# Recognizing a Helical Face of a Sphingomonas DUF4160 Protein

How does an antibody grip a surface where charged, polar and oily groups sit side by side? The site on this DUF4160 domain-containing protein from Sphingomonas is mostly helical, with an aspartate and a glutamine among hydrophobic neighbors. Covering the nonpolar groups is favorable, but polar groups that lose their water need replacement partners.

Target sequence: MPTVIIIDGIRIEIYTDDHPPPHFHVKAGGMRAKFDISTGELLQGSLDKRSMRKVRQWMRFNGDLLMQVWISSRPR

Starting antibody Fv: VH: DVQLVESGGGLVQPGGSRKLSCSASGFTISKYGMHWVRQAPEKGLEWVAYIWQGGGNKYYADTVKGRFTISRDDPKNTLFLQMTSLRSEDTAMYYCVRQTFYSDGSVSYFWGQGTTLTVSS VL: DIVMTQATSSVPVTPGESVSISCRSSKSLRVNERLNILYWFLQRPGQSPQLLIYRASNRASGVPDRFSGSGSGTAFTLTISRLEAEDVGVYYCMQSLQPPYTFGAGTKLELK

In silico complex, binder last:
């Protein structure tokens, strides 16, 4: 069951038991991207410029939240 | 041994400036986010500021925005809090805090001993 | 800003009893079915704070099992079973859902 966060119509997903490094998925306007939580680097995919700016701005304030969700989403 | 040692406190007049330092040993701060948290005499804890690993993103409590700047010097293993336009309500013990998220899901907050800042005329 | 409320400022206690400390938030701290970004710290007299509970219900390393956390959303409880004299001090809840991060005002446990 992924954790889903919606920001201004942009869908952020963190999947259970996903492979390292810690990352999150973004869906916006039919486009998909994957970002490293720790560095903010785009790992895969692309987004339009507006969505990219929104995601990068949001993650500046929410990196700790994203990491908390990632480490808590590991199966036991 | 992991240590965080704050320094730079003392007595300052209202309107003055002061730079607090936090020296780390036993680990490298470059791998961690770092916080400043303060506690006024006989009062509770107040989060002050946070700086990301690498120093790019900084966040501040509303009570200190525009007056305080958090920074880090990773080669020197030192965290700083530059304070300006100091007020009597800034009087507090200031703690340097390391936050760590481990891959096994556990969390650690490691606190220094604190340094006391007194803002008084 | 998310306001954290600990309605009780002081609780006189006796070793051996069970004690509960409440914390409420002005906004839900729940991120998913199991995840609440709520922390508990203890500050013993003359000492720096130490982490007791992370994400509402998980004990930090080295914390005795007499400490337990519960709750979800906007209401949280720290419970100490079979309280020991060393458990006196001030207990703070903190939210780390979003900046600015905020603490409750604290609940002091002190011996009767």
């Amino acid at each position: 069951m992924p954790t889903v966060i919606i920001i201004d119509g942009i869908r952020i997903e963190i999947y259970t038991d996903d492979h390292p490094p810690p990352h999150f998925h973004v869906k916006a306007g039919g486009m998909r991207a994957k970002f490293d939580i720790s560095t903010g680097e785009l790992l895969q995919g692309s987004l339009d410029k507006r969505s990219m700016r929104k995601v990068r701005q949001w993650m500046r304030f929410n990196g700790d939240l994203l990491m908390q969700v990632w480490i808590s989403s590991r199966p036991r | 041994d992991v240590q965080l040692v704050e320094s730079g406190g003392g007595l300052v007049q209202p309107g003055g400036s002061r730079k607090l330092s936090c020296s780390a040993s036993g680990f490298t701060i470059s791998k961690y986010g770092m916080h400043w948290v303060r506690q006024a005499p006989e009062k509770g804890l107040e989060w002050v500021a946070y700086i990301w690993q690498g120093g790019g993103n900084k966040y501040y409590a509303d009570t200190v925005k525009g007056r305080f700047t958090i920074s880090r010097d990773d080669p020197k293993n030192t965290l700083f809090l530059q304070m300006t336009s100091l007020r009597s309500e800034d009087t507090a013990m200031y703690y340097c805090v390391r936050q760590t998220f481990y891959s096994d899901g556990s969390v650690s907050y490691f606190w220094g001993q604190g340094t006391t800042l007194t803002v008084s005329s | 800003d998310i306001v954290m409320t600990q309605a009780t400022s002081s609780v006189p206690v006796t070793p051996g009893e069970s004690v509960s400390i409440s914390c409420r938030s002005s906004k839900s701290l729940r991120v998913n079915e199991r995840l609440n970004i709520l922390y508990w710290f203890l500050q013993r007299p003359g000492q720096s704070p130490q982490l007791l509970i992370y994400r509402a219900s998980n004990r930090a390393s080295g914390v005795p099992d007499r400490f337990s956390g519960s709750g979800s959303g906007t209401a949280f409880t720290l419970t100490i079973s079979r309280l020991e004299a060393e458990d006196v001090g001030v207990y703070y809840c903190m939210q780390s859902l979003q900046p600015p991060y905020t603490f409750g005002a604290g609940t002091k446990l002190e011996l009767k």

All structures and binding outcomes here are computed predictions, not measurements. Binder residues carry the prefix VH or VL and are numbered sequentially along each chain; residues without a prefix belong to the target.

Initially, CDR-H2 lies against M59, R60, F61 and G63, while CDR-H3 and the VL loops cover the stretch from D64 to S72. VH Y50, VH Q99 and VL Y101 hydrogen-bond to D64, and VL Y39 to Q68. This design is the first lead, and each step mutates the current lead.

## Step 1: VH D104→I and VH S106→T

Both positions lie in CDR-H3, where VH D104 grazes R76 and VH S106 grazes I71. The binder with these mutations is predicted to underperform the current lead by a wide margin.

No reliable docking emerges. Such light contacts hardly explain the loss, though two added β-branched side chains might distort the loop.

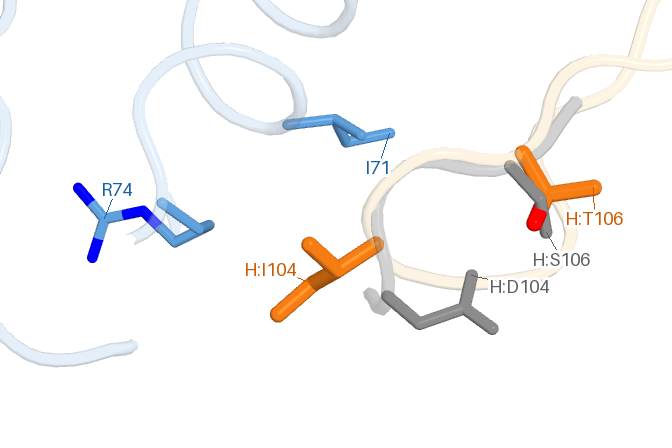
VH D104→I and VH S106→T near I71 and R74, with old side chains in gray, new ones in orange and target residues in blue. In every panel, a dashed line is a polar contact in that particular model; the discussion ignores those that don't recur across predictions.

## Step 2: VH V107→D and VL N32→H

VH V107 in CDR-H3 brushes I71, and VL N32 in CDR-L1 hydrogen-bonds to T3 on a target strand. The modeled complex suggests that the pair greatly loosens binding.

The antibody finds no convincing position. A carboxylate may be unwelcome beside isoleucine, or histidine may miss the bond that asparagine makes.

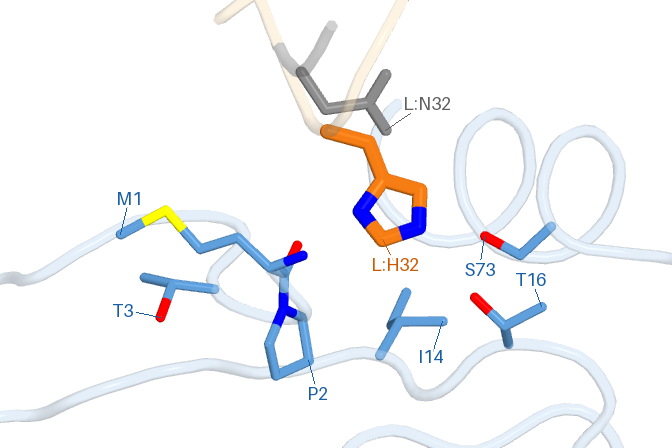
VL N32→H with target residues M1, P2, T3, I14, T16 and S73.

## Step 3: VH F101→W and VL L35→I

VH F101 in CDR-H3 lies across D64, M67, Q68 and I71, while VL L35 in CDR-L1 rests against V69. In this mutant, predicted binding is sharply diminished.

The complex cannot be modeled with confidence. Both mutations preserve hydrophobicity but alter shape, and the larger indole may not fit where the phenyl ring sits.

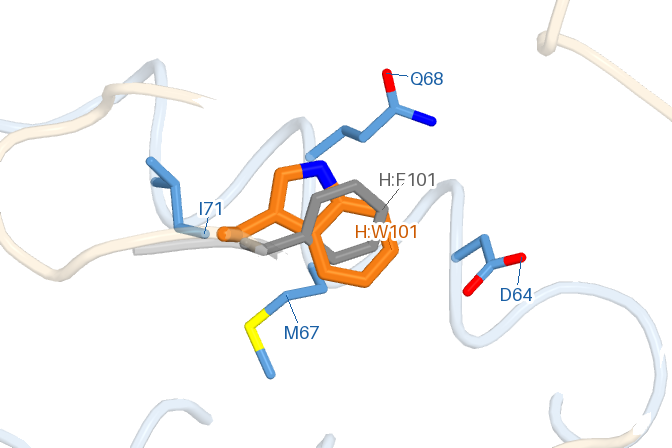
VH F101→W beside D64, M67, Q68 and I71.

## Step 4: VH W52→Y and VL V31→D

VH W52 in CDR-H2 covers M59, R60 and G63; VL V31 in CDR-L1 skims T3, L65 and V69. This binder is expected to fall far short of the current lead.

Its placement is uncertain. Tyrosine offers less surface than tryptophan, and aspartate brings charge to a largely nonpolar patch, so either could be responsible.

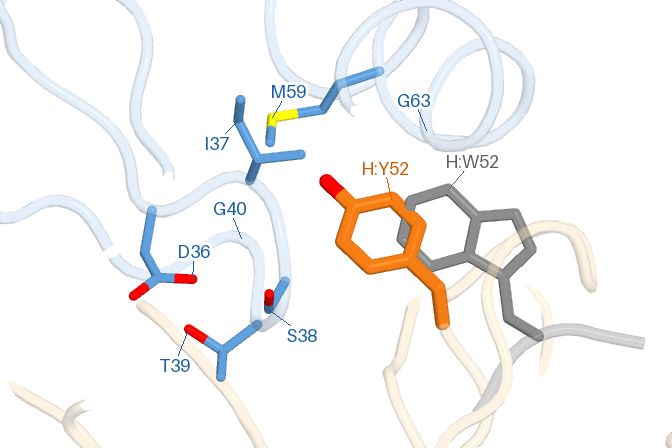
VH W52→Y with D36, I37, S38, T39, G40, M59 and G63.

## Step 5: VH N57→S and VH F101→Y

VH N57 in CDR-H2 leans on R60, and VH F101 spans D64, M67, Q68 and I71. The model suggests that these mutations tighten binding.

VH Y101 keeps the ring's contacts and adds hydrogen bonds to D64 and Q68, while VH S57 only grazes R60. VH W52 gains contact with D64, and VL R55 loses I71. Tyrosine plausibly helps by combining the same fit with polar bonding, although the serine may contribute. Both mutations are carried forward.

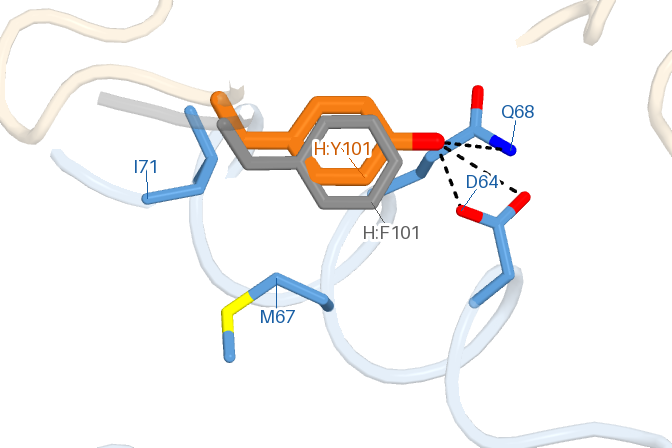
VH F101→Y beside D64, M67, Q68 and I71.

## Step 6: VL L97→A and VL Y101→W

In CDR-L3, VL L97 nestles against L65 and VL Y101 hydrogen-bonds to D64. The mutant shows diminished binding in the prediction.

Alanine scarcely reaches N62 and L65, and tryptophan touches D64 without bonding to it. The backbone of VL S96 also loses its hydrogen bond to Q68. Reduced hydrophobic cover and lost polar partners probably both matter.

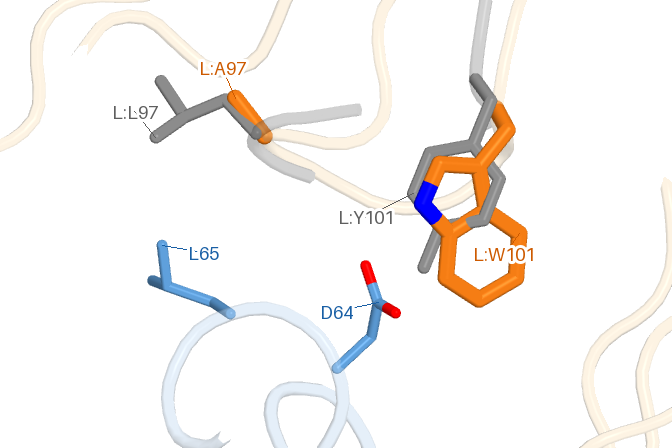
VL Y101→W and VL L97→A near D64 and L65.

## Step 7: VH Y50→K and VH Y101→Q

VH Y50 in CDR-H2 now only brushes D64, whereas VH Y101 bonds to D64 and Q68 and covers M67 and I71. The resulting binder is predicted to do much worse than the current lead.

No dependable complex forms. Lysine could in principle pair with D64, but two flexible chains may be poor replacements for rigid rings.

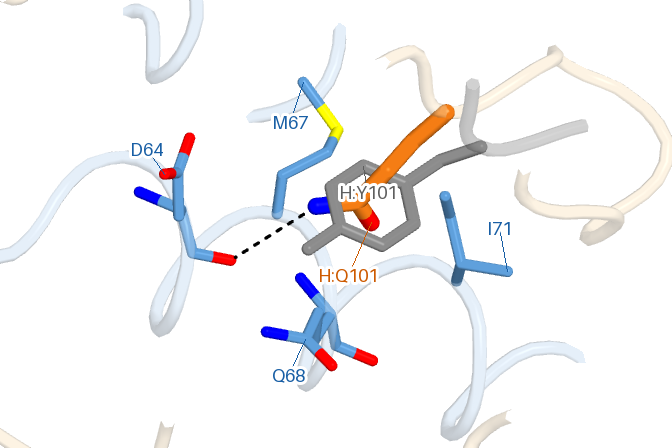
VH Y101→Q beside D64, M67, Q68 and I71.

## Step 8: VL I37→P and VL R55→K

VL I37 in CDR-L1 sits against L65 and Q68, and VL R55 in CDR-L2 against S72. The modeled complex points to looser binding.

Proline gives up L65 and retains just a trace of contact with Q68, and lysine hardly reaches S72. VL L35 shifts its contact from S72 to Q68. The shorter side chains seem to leave the helix less well covered.

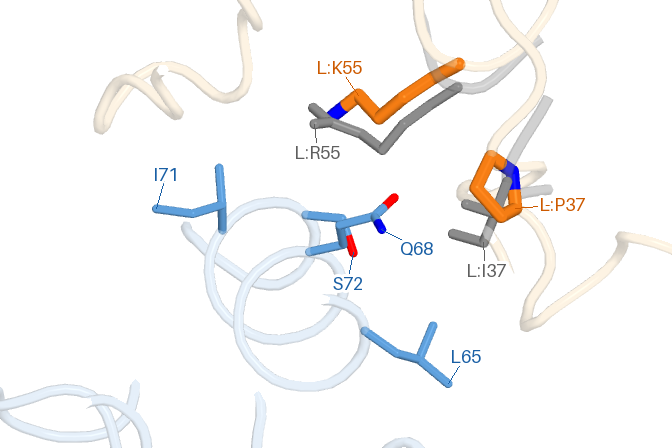
VL R55→K and VL I37→P with L65, Q68, I71 and S72.

## Step 9: VH Y101→R and VL N32→H

These mutations replace the ring that bonds to D64 and Q68 and the amide that bonds to T3. The mutant's predicted binding is greatly diminished.

The model settles on no clear arrangement. Arginine complements D64 in charge but may suit M67 and I71 poorly. VL N32→H also features in the loss at step 2, so it remains a suspect.

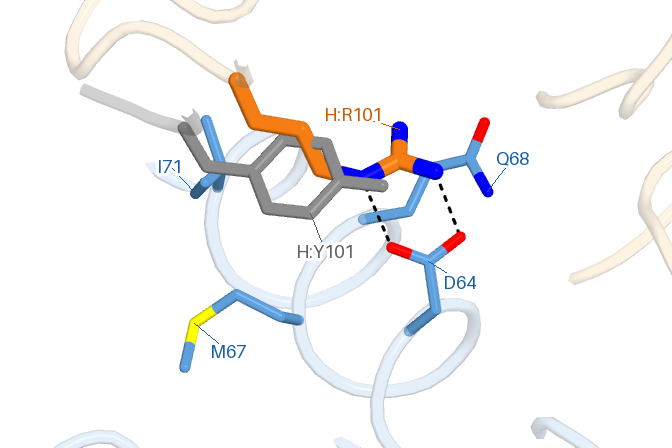
VH Y101→R beside D64, M67, Q68 and I71.

## Step 10: VH S57→H and VH Y101→E

VH S57 lightly touches R60, and VH Y101 lies along the helix from D64 to I71. The binder with both mutations is expected to underperform the current lead badly.

Again the docking is unresolved. Glutamate removes the ring and probably repels D64; the effect of histidine cannot be separated from this.

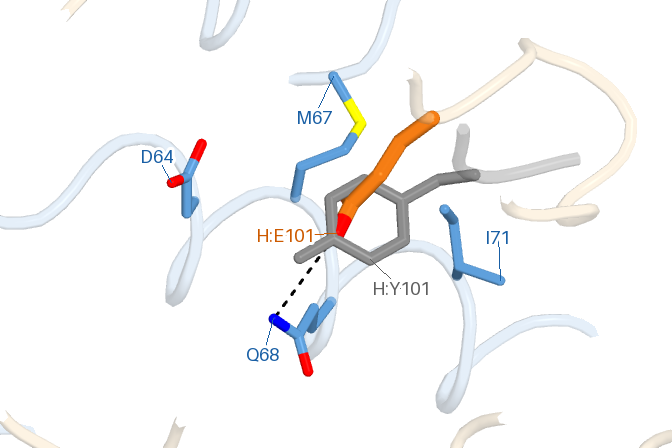
VH Y101→E beside D64, M67, Q68 and I71.

## Step 11: VH G55→E and VH Y101→F

VH G55 in CDR-H2 has no lasting target contact, while VH Y101 hydrogen-bonds to D64 and Q68. Modeling suggests that the pair loosens binding.

Phenylalanine keeps the ring's footprint but loses the hydrogen bonds, and glutamate stays clear of the target. This supports a role for the hydroxyl, although replacing a loop glycine could carry its own cost.

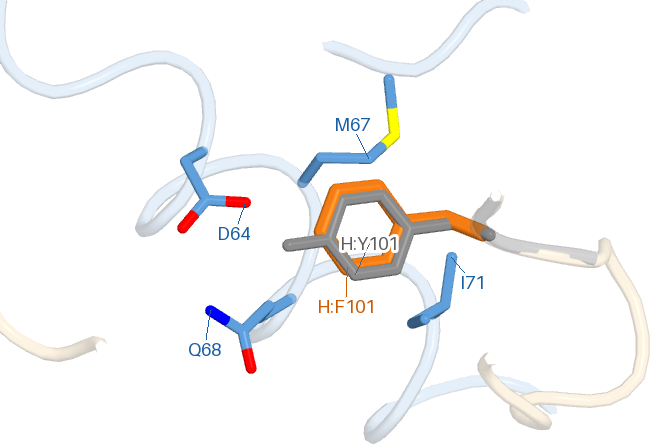
VH Y101→F beside D64, M67, Q68 and I71.

## Step 12: VH Y102→R and VL L35→D

VH Y102 in CDR-H3 skims I71, and VL L35 rests against V69 and S72. In this mutant, predicted binding is roughly preserved.

Arginine remains peripheral, while aspartate trades the leucine's packing for a hydrogen bond to S72. VL N32 fits more closely against T3, and VL I37 loses Q68. Gains and losses appear to cancel, and the current lead stays.

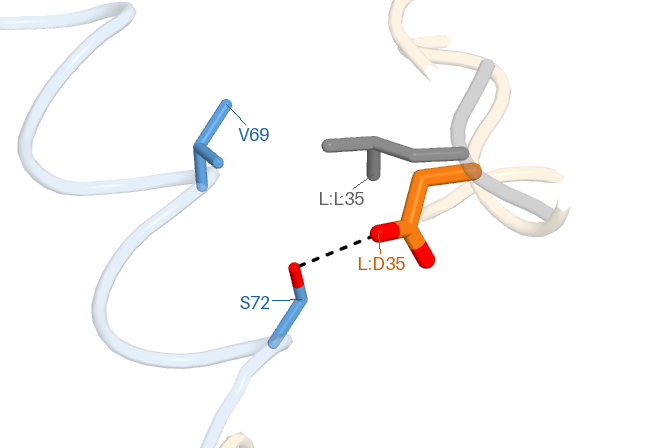
VL L35→D near V69 and S72.

## Step 13: VH G105→P and VL Y101→T

VH G105 in CDR-H3 grazes I71, and VL Y101 hydrogen-bonds to D64. This binder is predicted to trail far behind the current lead.

No trustworthy binding mode appears. Threonine's hydroxyl is probably too close to the backbone to reach D64, and proline may forbid a conformation that glycine allows.

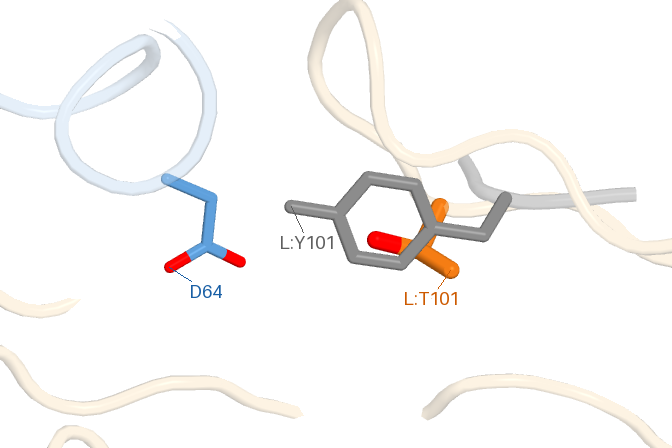
VL Y101→T near D64.

## Step 14: VH G33→M and VH V107→T

In the current lead, neither VH G33 in CDR-H1 nor VH V107 in CDR-H3 touches the target consistently. The modeled complex suggests that these mutations greatly tighten binding.

Methionine now presses against D64, and threonine brushes I71. Some contacts disappear: the hydrogen bonds from VH Y59 to the R60 backbone and from VH Y101 to Q68, and the contact of VL R55 with S72. Methionine may fill empty space beside D64 well enough to outweigh these losses, but neither mutation is tested alone. Both are carried forward.

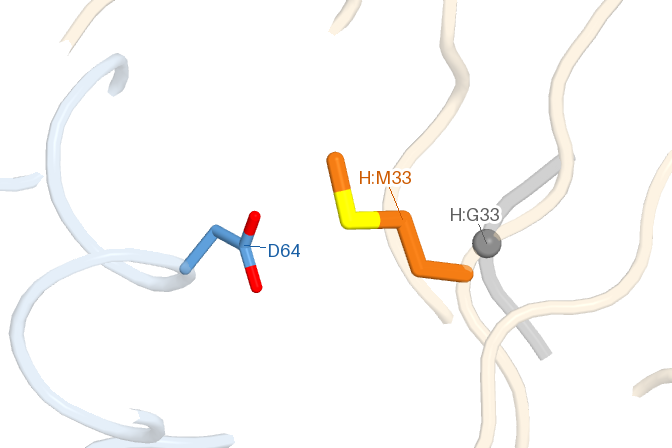
VH G33→M near D64.

## Step 15: VH W52→Y and VH T107→L

VH W52 now hydrogen-bonds to the S38 backbone and covers G63 and D64, while VH T107 grazes I71. The mutant's computed binding is strongly diminished.

Tyrosine bonds to the backbone of G63 and D64 instead of S38, and leucine just reaches Q68. VH Y101 and the VL S96 backbone lose their hold on Q68, and VL L35 loses S72. The new bonds apparently do not compensate for disturbance along the helix.

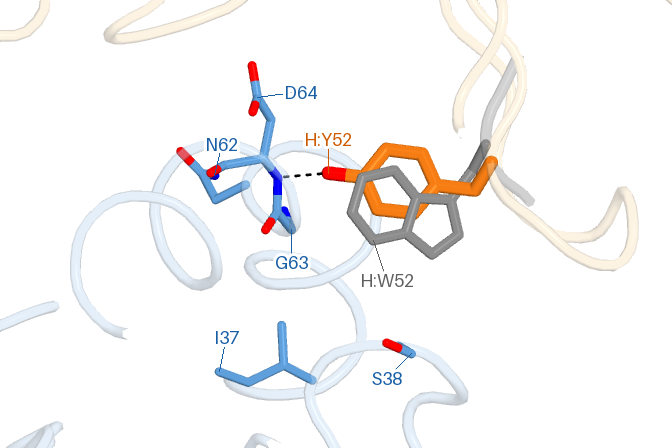
VH W52→Y with I37, S38, N62, G63 and D64.

## Step 16: VH S57→D and VL R55→F

VH S57 now hydrogen-bonds to the R60 backbone, and VL R55 lies against I71. The binder with these mutations is predicted to underperform the current lead substantially.

Aspartate replaces the backbone bond with a salt bridge to R60, and phenylalanine contacts Q68 and S72 instead of I71. These contacts look reasonable and do not explain the size of the loss.

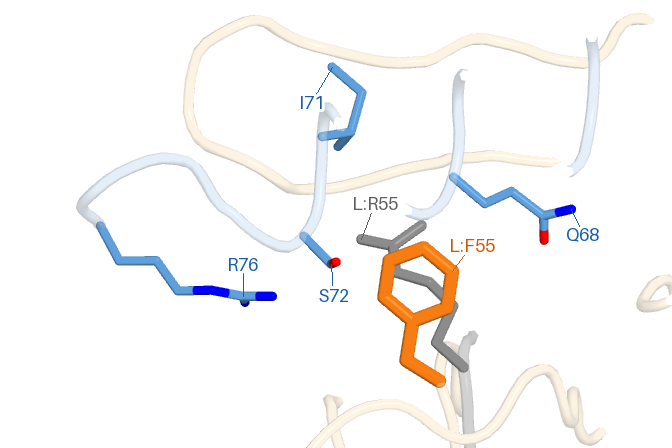
VL R55→F with Q68, I71, S72 and R76.

## What the site asks of a binder

The best design comes from step 14 and carries VH G33→M, VH N57→S, VH F101→Y and VH V107→T. Its interface is modeled confidently, and it is predicted to bind far better than the starting antibody.

Final sequence: VH: DVQLVESGGGLVQPGGSRKLSCSASGFTISKYMMHWVRQAPEKGLEWVAYIWQGGGSKYYADTVKGRFTISRDDPKNTLFLQMTSLRSEDTAMYYCVRQTYYSDGSTSYFWGQGTTLTVSS VL: DIVMTQATSSVPVTPGESVSISCRSSKSLRVNERLNILYWFLQRPGQSPQLLIYRASNRASGVPDRFSGSGSGTAFTLTISRLEAEDVGVYYCMQSLQPPYTFGAGTKLELK

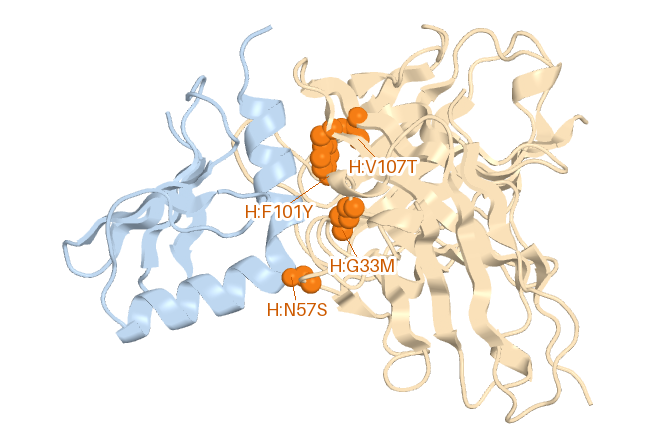
The whole final complex, with the target in pale blue, the binder in pale orange and side chains that differ from the start as orange spheres.

The predictions favor surrounding D64 with neutral hydrogen-bond donors, namely VH Q99, VH Y101 and VL Y101, with VH M33 packed alongside. At VH 101, tyrosine does best, apparently because it also covers M67, Q68 and I71. Q68 finds polar partners in VL Y39 and VL S96, while L65 is covered by the aliphatic VL I37 and VL L97.

Toward the edges, the favored design keeps tryptophan at VH 52, serine at VH 57, threonine at VH 107, asparagine at VL 32 and arginine at VL 55. VH 102 and VL 35 seem more permissive, accepting opposite charges together.

Since every mutation comes paired, individual effects remain inferences. The predictions nonetheless discourage enlarging or removing the ring at VH 101, replacing VL Y101, shortening the side chains over L65, and assuming that a complementary charge will improve the fit.